Editing a nanobody against a Lokiarchaeota SCP2 domain protein

The target was an SCP2 domain-containing protein from a Candidatus Lokiarchaeota archaeon, and the sequence used may be just one domain of it. The site was a mostly helical surface that mixed hydrophobic side chains with polar and acidic ones. All structures and binding outcomes here came from computer prediction, and none was measured.

Target sequence: MVVELNMKENEKQNLYETFNAVIESIIKEKKGMKKYETLLNDFDARINMGLQISEDYYFWLNLVGKDGEFELSRGRLDECDLEIKAAPEDLMYFSNGENSVLHMVLKKNQFGDRKLRFSKGTTGYNLGLLLKLPKILVLD

Starting nanobody: QVQLVESGGGLVRTGGSLRLSCAASGSTFSLWTVKWYRQAPGLQREWIATISSFGPTKYASSVEGRFTGSRENEETVYLYLNNLEPEDTAVYYCEVRHLLSRERYWGQGTQVTVSS

Numbering runs sequentially along each chain and follows no antibody scheme. On the target, one helical stretch supplied N14, L15, E17, T18, F19, A21, V22, S25 and I26, and another supplied P88, E89, M92, Y93 and N96. Loop residues E98 and L139 completed the site.

In the starting model, the nanobody's CDR1 placed L31 against target V22. In CDR2, S53 hydrogen-bonded to target T18, F54 lay against target E89, M92 and Y93, and K58 formed a salt bridge with target E89. In CDR3, R97 paired with target E98, L99 rested on target M92 with its backbone bonded to target N96, L100 touched target L139, and R102 bonded to the backbone of target N96.

Every edit was made in the nanobody. Each trial was built on and compared with the best design up to that point, called the parent sequence.

1. L31S + F54W was disfavored by the calculation. In the parent sequence, L31 in CDR1 covered target V22 and F54 in CDR2 sat against target E89, M92 and Y93. The variant could not be placed reliably on the target, so there were no new contacts to read. Serine offers little greasy surface to a valine and tryptophan needs more room than phenylalanine, but either edit could have been responsible. Both were dropped.

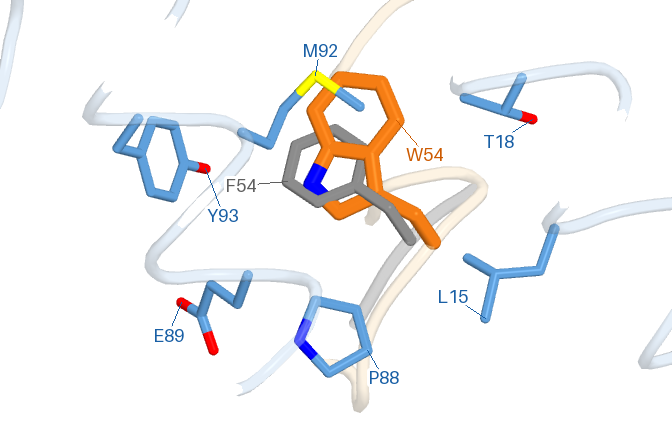
F54W, with the variant laid onto the earlier pose, showing the old side chain in gray, the new one in orange and target residues including E89, M92 and Y93 in blue. The close-ups each come from a single predicted structure, whose polar contacts are dashed; only those that persist from model to model count as bonds in the text.

2. S30R was expected to help. This CDR1 serine had only grazed target T18. Arginine lay along target E17 and T18, formed a salt bridge with E17, and hydrogen-bonded to T18 and to both the side chain and backbone of target N14. Its long stem and positive, donor-rich tip suit a polar, acidic patch, which probably outweighed the loss of the bond between nanobody S53 and target T18. The variant became the parent sequence.

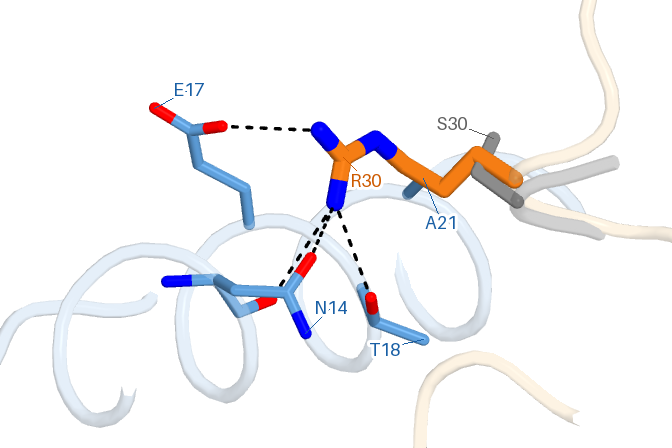
S30R beside target N14, E17, T18 and A21.

3. L31Q + S53T + F54Y was strongly disfavored by the calculation. L31 had been touching target A21 and V22, the backbone of S53 bonded to target N14, and F54 occupied the patch around target M92. No dependable pose emerged. Glutamine and tyrosine each brought a polar group to a largely nonpolar contact, a plausible cost, although the effects could not be separated from each other or from the threonine. None was kept.

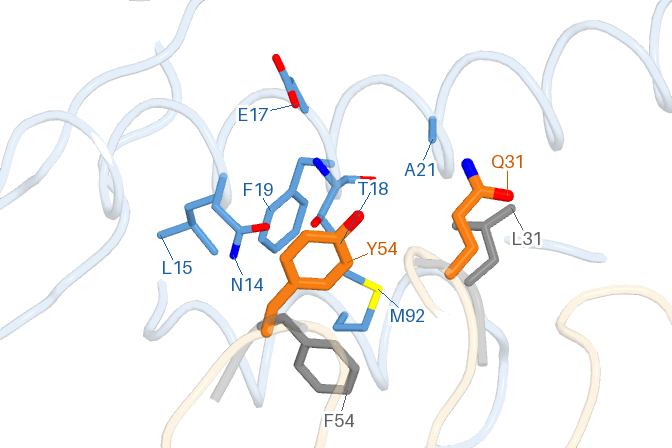
F54Y and L31Q, laid onto the earlier pose, near target L15, T18, F19, A21 and M92.

4. S53Y was expected to hurt badly, and was discarded. The CDR2 serine had used its backbone to bond to target N14, and with tyrosine the prediction no longer settled on a binding position. A backbone bond is in principle open to either residue, so the known contacts did not explain the result.

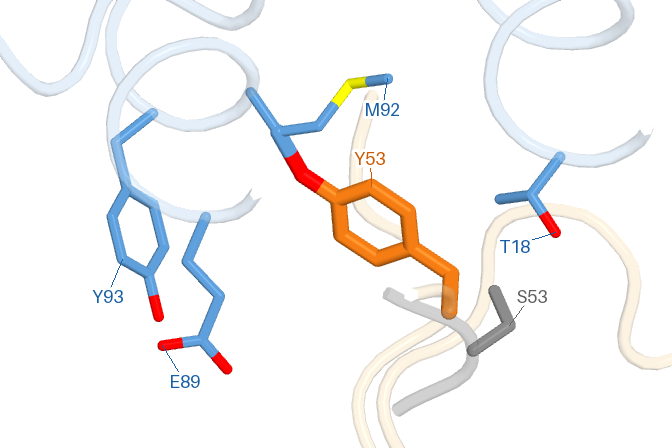
S53Y with target T18, E89, M92 and Y93.

5. The calculation heavily disfavored L31F + F54S + R102K. The edits put a rigid ring where leucine had met target A21 and V22, removed the ring lying on target M92 and Y93, and shortened a CDR3 arginine that only brushed target N96 and E98. The modelled placement became uncertain. Losing the F54 ring was a reasonable suspect, but no edit was isolated, and the parent sequence stayed.

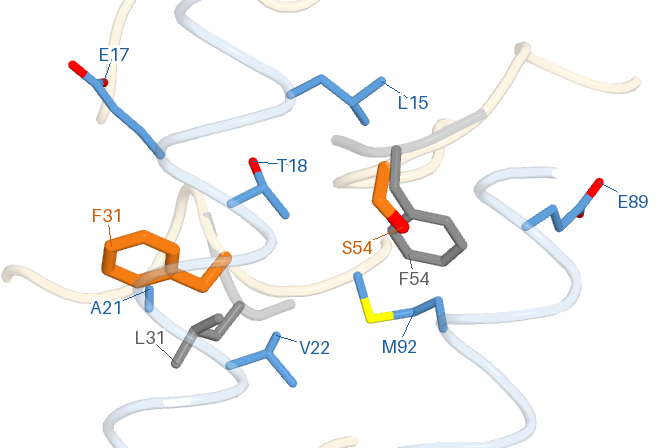
F54S and L31F, overlaid on the earlier pose, with target T18, A21, V22, E89 and M92.

6. R30H was expected to hurt a great deal. Arginine had tied CDR1 to target N14, E17 and T18, whereas the histidine variant gave no trustworthy complex. Histidine is shorter and mostly uncharged at neutral pH, so it probably could not reproduce the salt bridge together with the hydrogen bonds. R30 was retained.

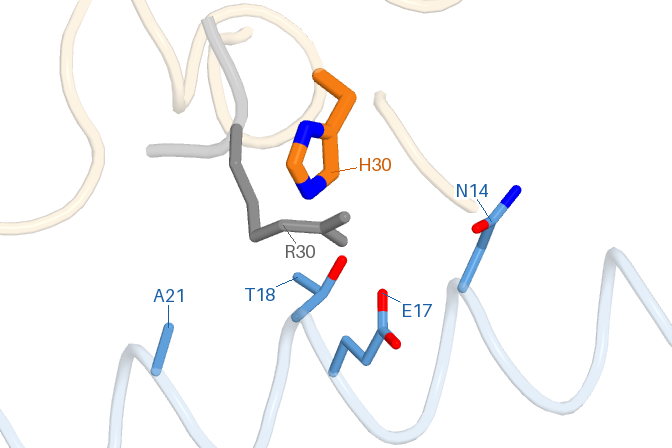
R30H next to target N14, E17, T18 and A21.

7. R30S + L99T was also strongly disfavored. It gave up the arginine's network around target E17 and put a smaller, more polar residue where L99 in CDR3 had rested on target M92. No reliable pose was found. Returning to serine undid an earlier gain, but the starting design had docked with serine there, so L99T may well have added to the damage. Neither edit was carried forward.

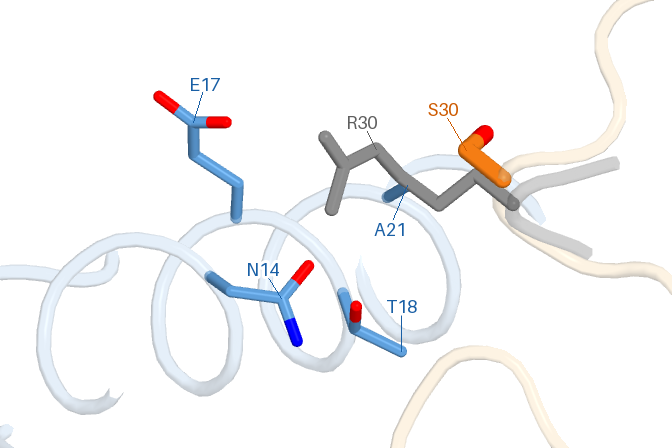
R30S, laid onto the earlier pose, facing target N14, E17, T18 and A21.

8. G55E was favored by the calculation. The CDR2 glycine had made no consistent contact. Glutamate hydrogen-bonded to target Y93 and lay against target E89, and nanobody S53 regained its bond to target T18. There were apparent costs, since the new acid sat close to the like charge of E89 and nanobody K58 lost its salt bridge to that residue. The added packing and hydrogen bonding seemingly counted for more, and this became the parent sequence.

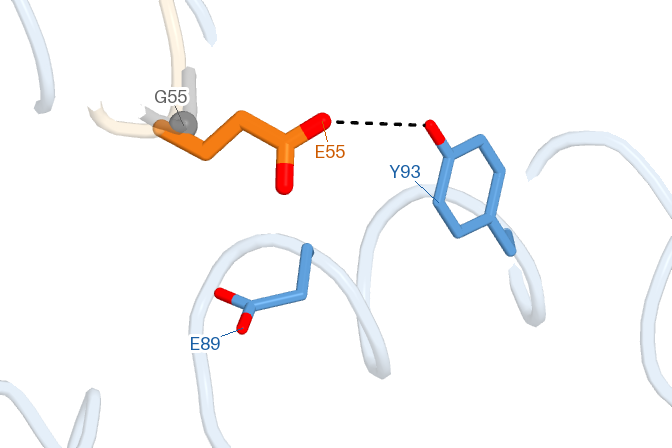
G55E alongside target E89 and Y93.

9. R30I was expected to hurt severely. The arginine's links to target N14, E17 and T18 gave way to a model with no clear binding position. Isoleucine has neither a charge nor side-chain hydrogen-bond donors, so its failure suggested that hydrocarbon bulk alone could not serve this patch. The edit was rejected.

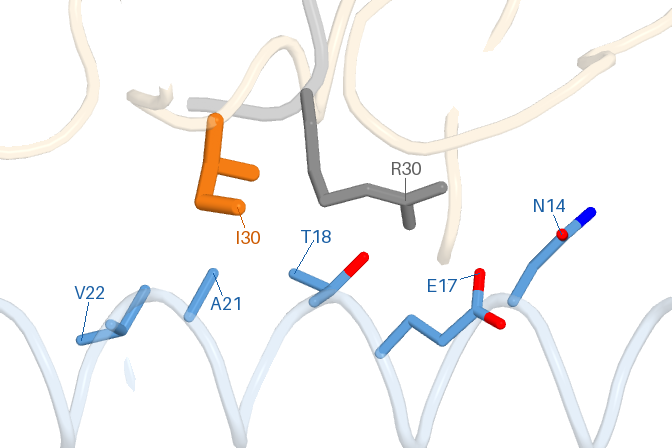
R30I among target N14, E17, T18, A21 and V22.

10. The calculation disfavored R30T + F54W. Here a pose survived, with threonine making only glancing contact with target T18 in place of the arginine's network. Tryptophan still lay on target E89 and M92 and now hydrogen-bonded to target Y93. Nanobody L99 gained packing on target Y93 and N96, while S53 lost its bond to target T18 and L100 left target I26. The missing arginine was the likelier cause, given the other results at position 30. Tryptophan could evidently be accommodated at 54, though its own effect remained unknown. Both edits were dropped.

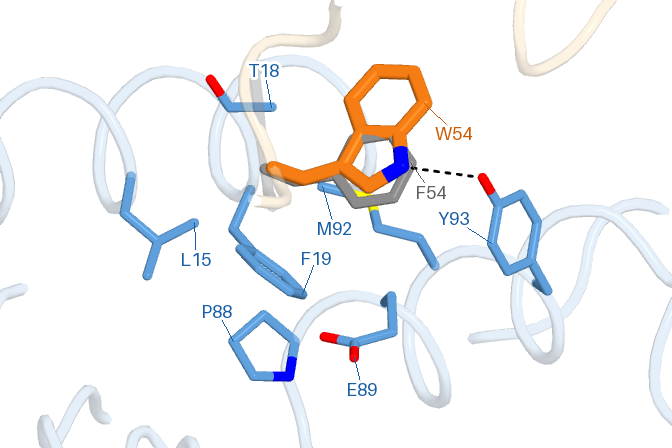
F54W with target L15, F19, P88, E89, M92 and Y93.

11. R102K was strongly disfavored by the calculation. In the parent sequence, this CDR3 arginine donated a hydrogen bond to the backbone of target N96, and the lysine variant could not be positioned with confidence. Lysine keeps the charge and can also donate to a carbonyl, so the contacts offered little explanation for so large a drop. The parent sequence was unchanged.

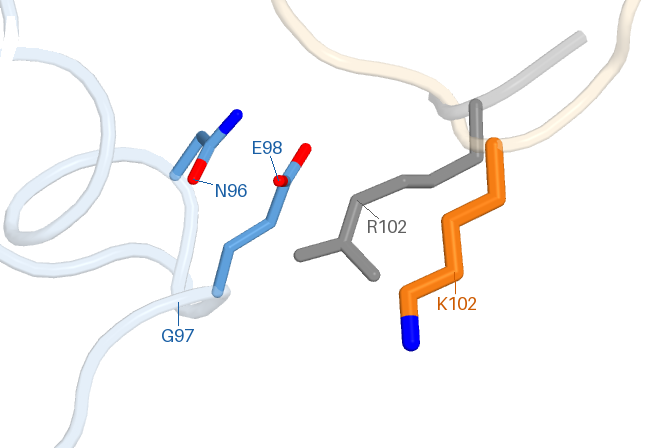
R102K, overlaid on the earlier pose, near target N96, G97 and E98.

12. L31Y + L99D + L100Y was expected to hurt considerably. All the replaced leucines had made packing contacts: L31 with target A21 and V22, L99 with target M92, and L100 with target I26, N96 and L139. The variant had no credible pose. A charged aspartate against methionine looked especially unsuitable, and the tyrosines may have fitted poorly, but the blame could not be divided. The leucines stayed.

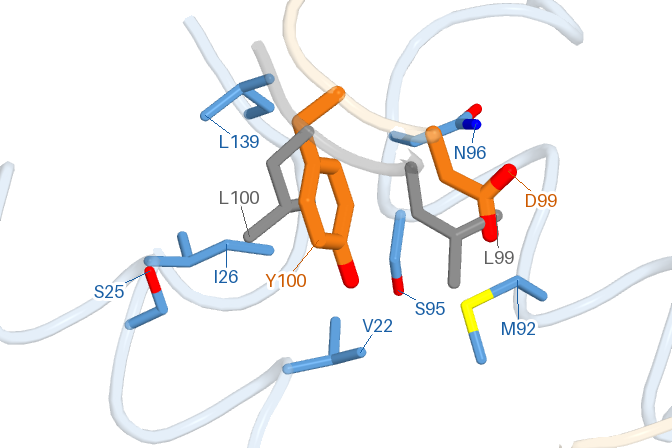
L100Y and L99D, laid onto the earlier pose, with target V22, I26, M92, N96 and L139.

13. W32Y + S53W + R102K was favored by the calculation and became the parent sequence. Position 32 in CDR1 had no lasting target contact before or after. W53 lay against target T18 as serine had, and bonded through its backbone to target N14 and T18. K102 kept the bond to the backbone of target N96 and added packing on target E98. No single edit could be credited. Since R102K alone had fared badly, its effect apparently depended on the surrounding sequence, and the acceptance of tryptophan argued against size alone as the trouble with S53Y.

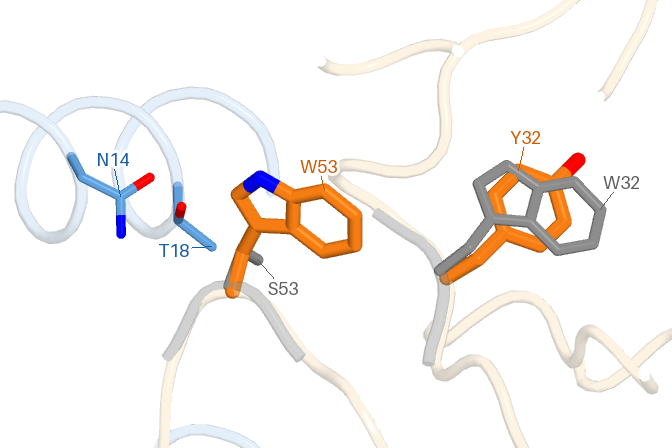
S53W and W32Y, shown with target N14 and T18.

14. F54T was expected to hurt greatly. With the ring gone from target E89, M92 and Y93, the prediction found no convincing pose. This single edit gave the clearest evidence about position 54: a small polar side chain probably could not cover the surface that phenylalanine did, consistent with the earlier variant containing F54S. F54 was kept.

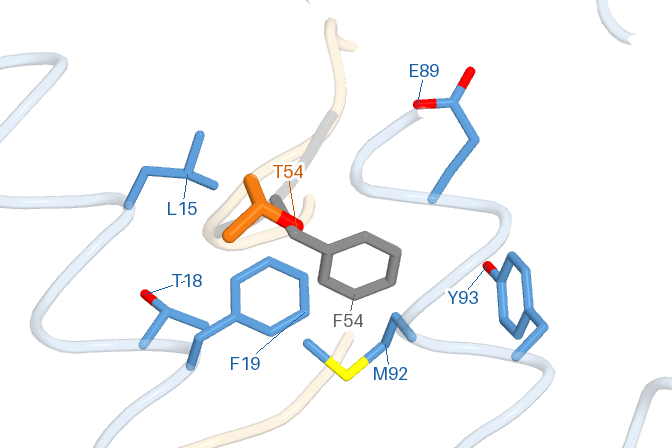
F54T, overlaid on the earlier pose, near target L15, F19, E89, M92 and Y93.

15. L99F was expected to make little difference. Phenylalanine preserved leucine's contact with target M92 and the backbone bond to target N96, and spread onto target Y93 and N96. Elsewhere, nanobody K102 lost its packing on target E98, and E55 no longer sat close to the like charge of target E89. The position seemed to have room for a larger hydrophobe without rewarding it, so the parent sequence kept leucine.

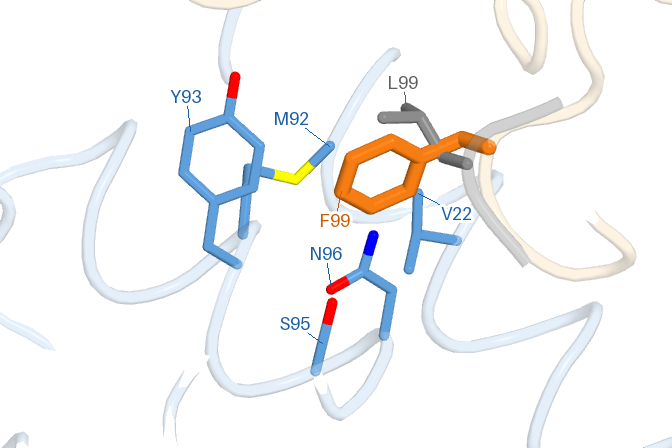
L99F with target V22, M92, Y93, S95 and N96.

16. The calculation favored T33V + W53S. T33 in CDR1 had made no regular contact, and valine just reached target Y93. The restored S53 kept the backbone bond to target N14 and both packed against and hydrogen-bonded to target T18. Meanwhile, nanobody L31 lost contact with target V22, E55 its bond to target Y93, and L100 its packing on target N96. These contacts did not account for the gain. Valine may have steadied the loop, but that was untested. Both edits entered the parent sequence, showing that tryptophan was not required at 53.

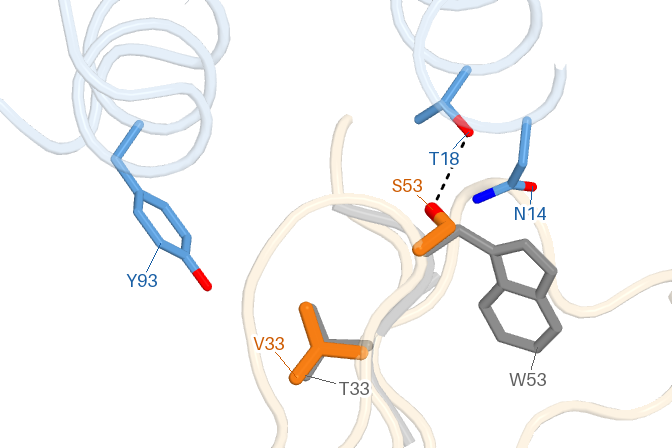
W53S and T33V with target N14, T18 and Y93.

17. P56Q was strongly disfavored by the calculation and was not kept. The CDR2 proline had no persistent target contact, yet replacing it left the placement unresolved. Proline restricts the backbone, so it may have held the loop in a shape that presented neighboring F54 and E55 to the target.

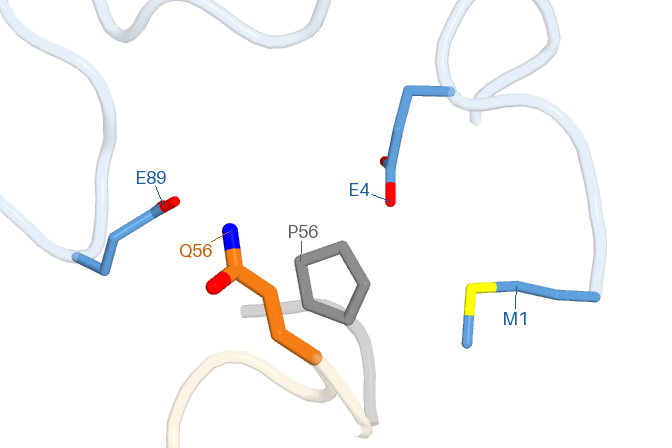
P56Q, laid onto the earlier pose, with target M1, E4 and E89.

The best design overall came from trial 16 and differed from the start by S30R + W32Y + T33V + G55E + R102K. It was predicted to bind far better than the starting nanobody, with a confidently modelled interface.

Final nanobody: QVQLVESGGGLVRTGGSLRLSCAASGSTFRLYVVKWYRQAPGLQREWIATISSFEPTKYASSVEGRFTGSRENEETVYLYLNNLEPEDTAVYYCEVRHLLSKERYWGQGTQVTVSS

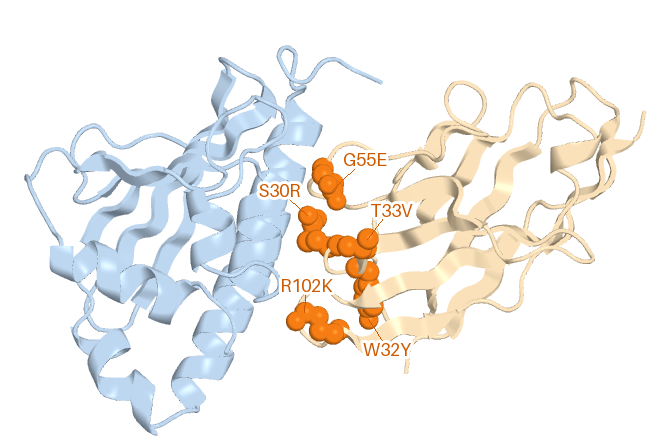
The final complex, with the target in pale blue, the nanobody in pale orange and side chains that differ from the start as orange spheres.

Taken together, the predictions favored a long, positive hydrogen-bond donor at nanobody position 30, facing target N14, E17 and T18. Arginine outperformed serine, histidine and isoleucine in single edits. They also favored an aromatic ring at 54 against target E89, M92 and Y93, with phenylalanine the best supported, and a sizeable hydrophobe at 99 on target M92, where leucine and phenylalanine did about equally well. L31 on target A21 and L100 on target L139 were retained, although they were only ever changed alongside other edits.

Around that core, the modelled interface used S53 to bond with target N14 and T18, R97 to pair with target E98, and a basic residue at 102 to reach the backbone of target N96. Glutamate was favored over glycine at 55 despite the nearby target E89, and framework E74 likewise sat near target E17, so like charges at these spots were tolerated. The predictions argued against shortening or neutralizing R30, putting small polar residues at 54, or replacing P56 with glutamine, and less directly against polar residues at 99. Positions 53 and 102 gave mixed results, so edits there are best judged within the full sequence.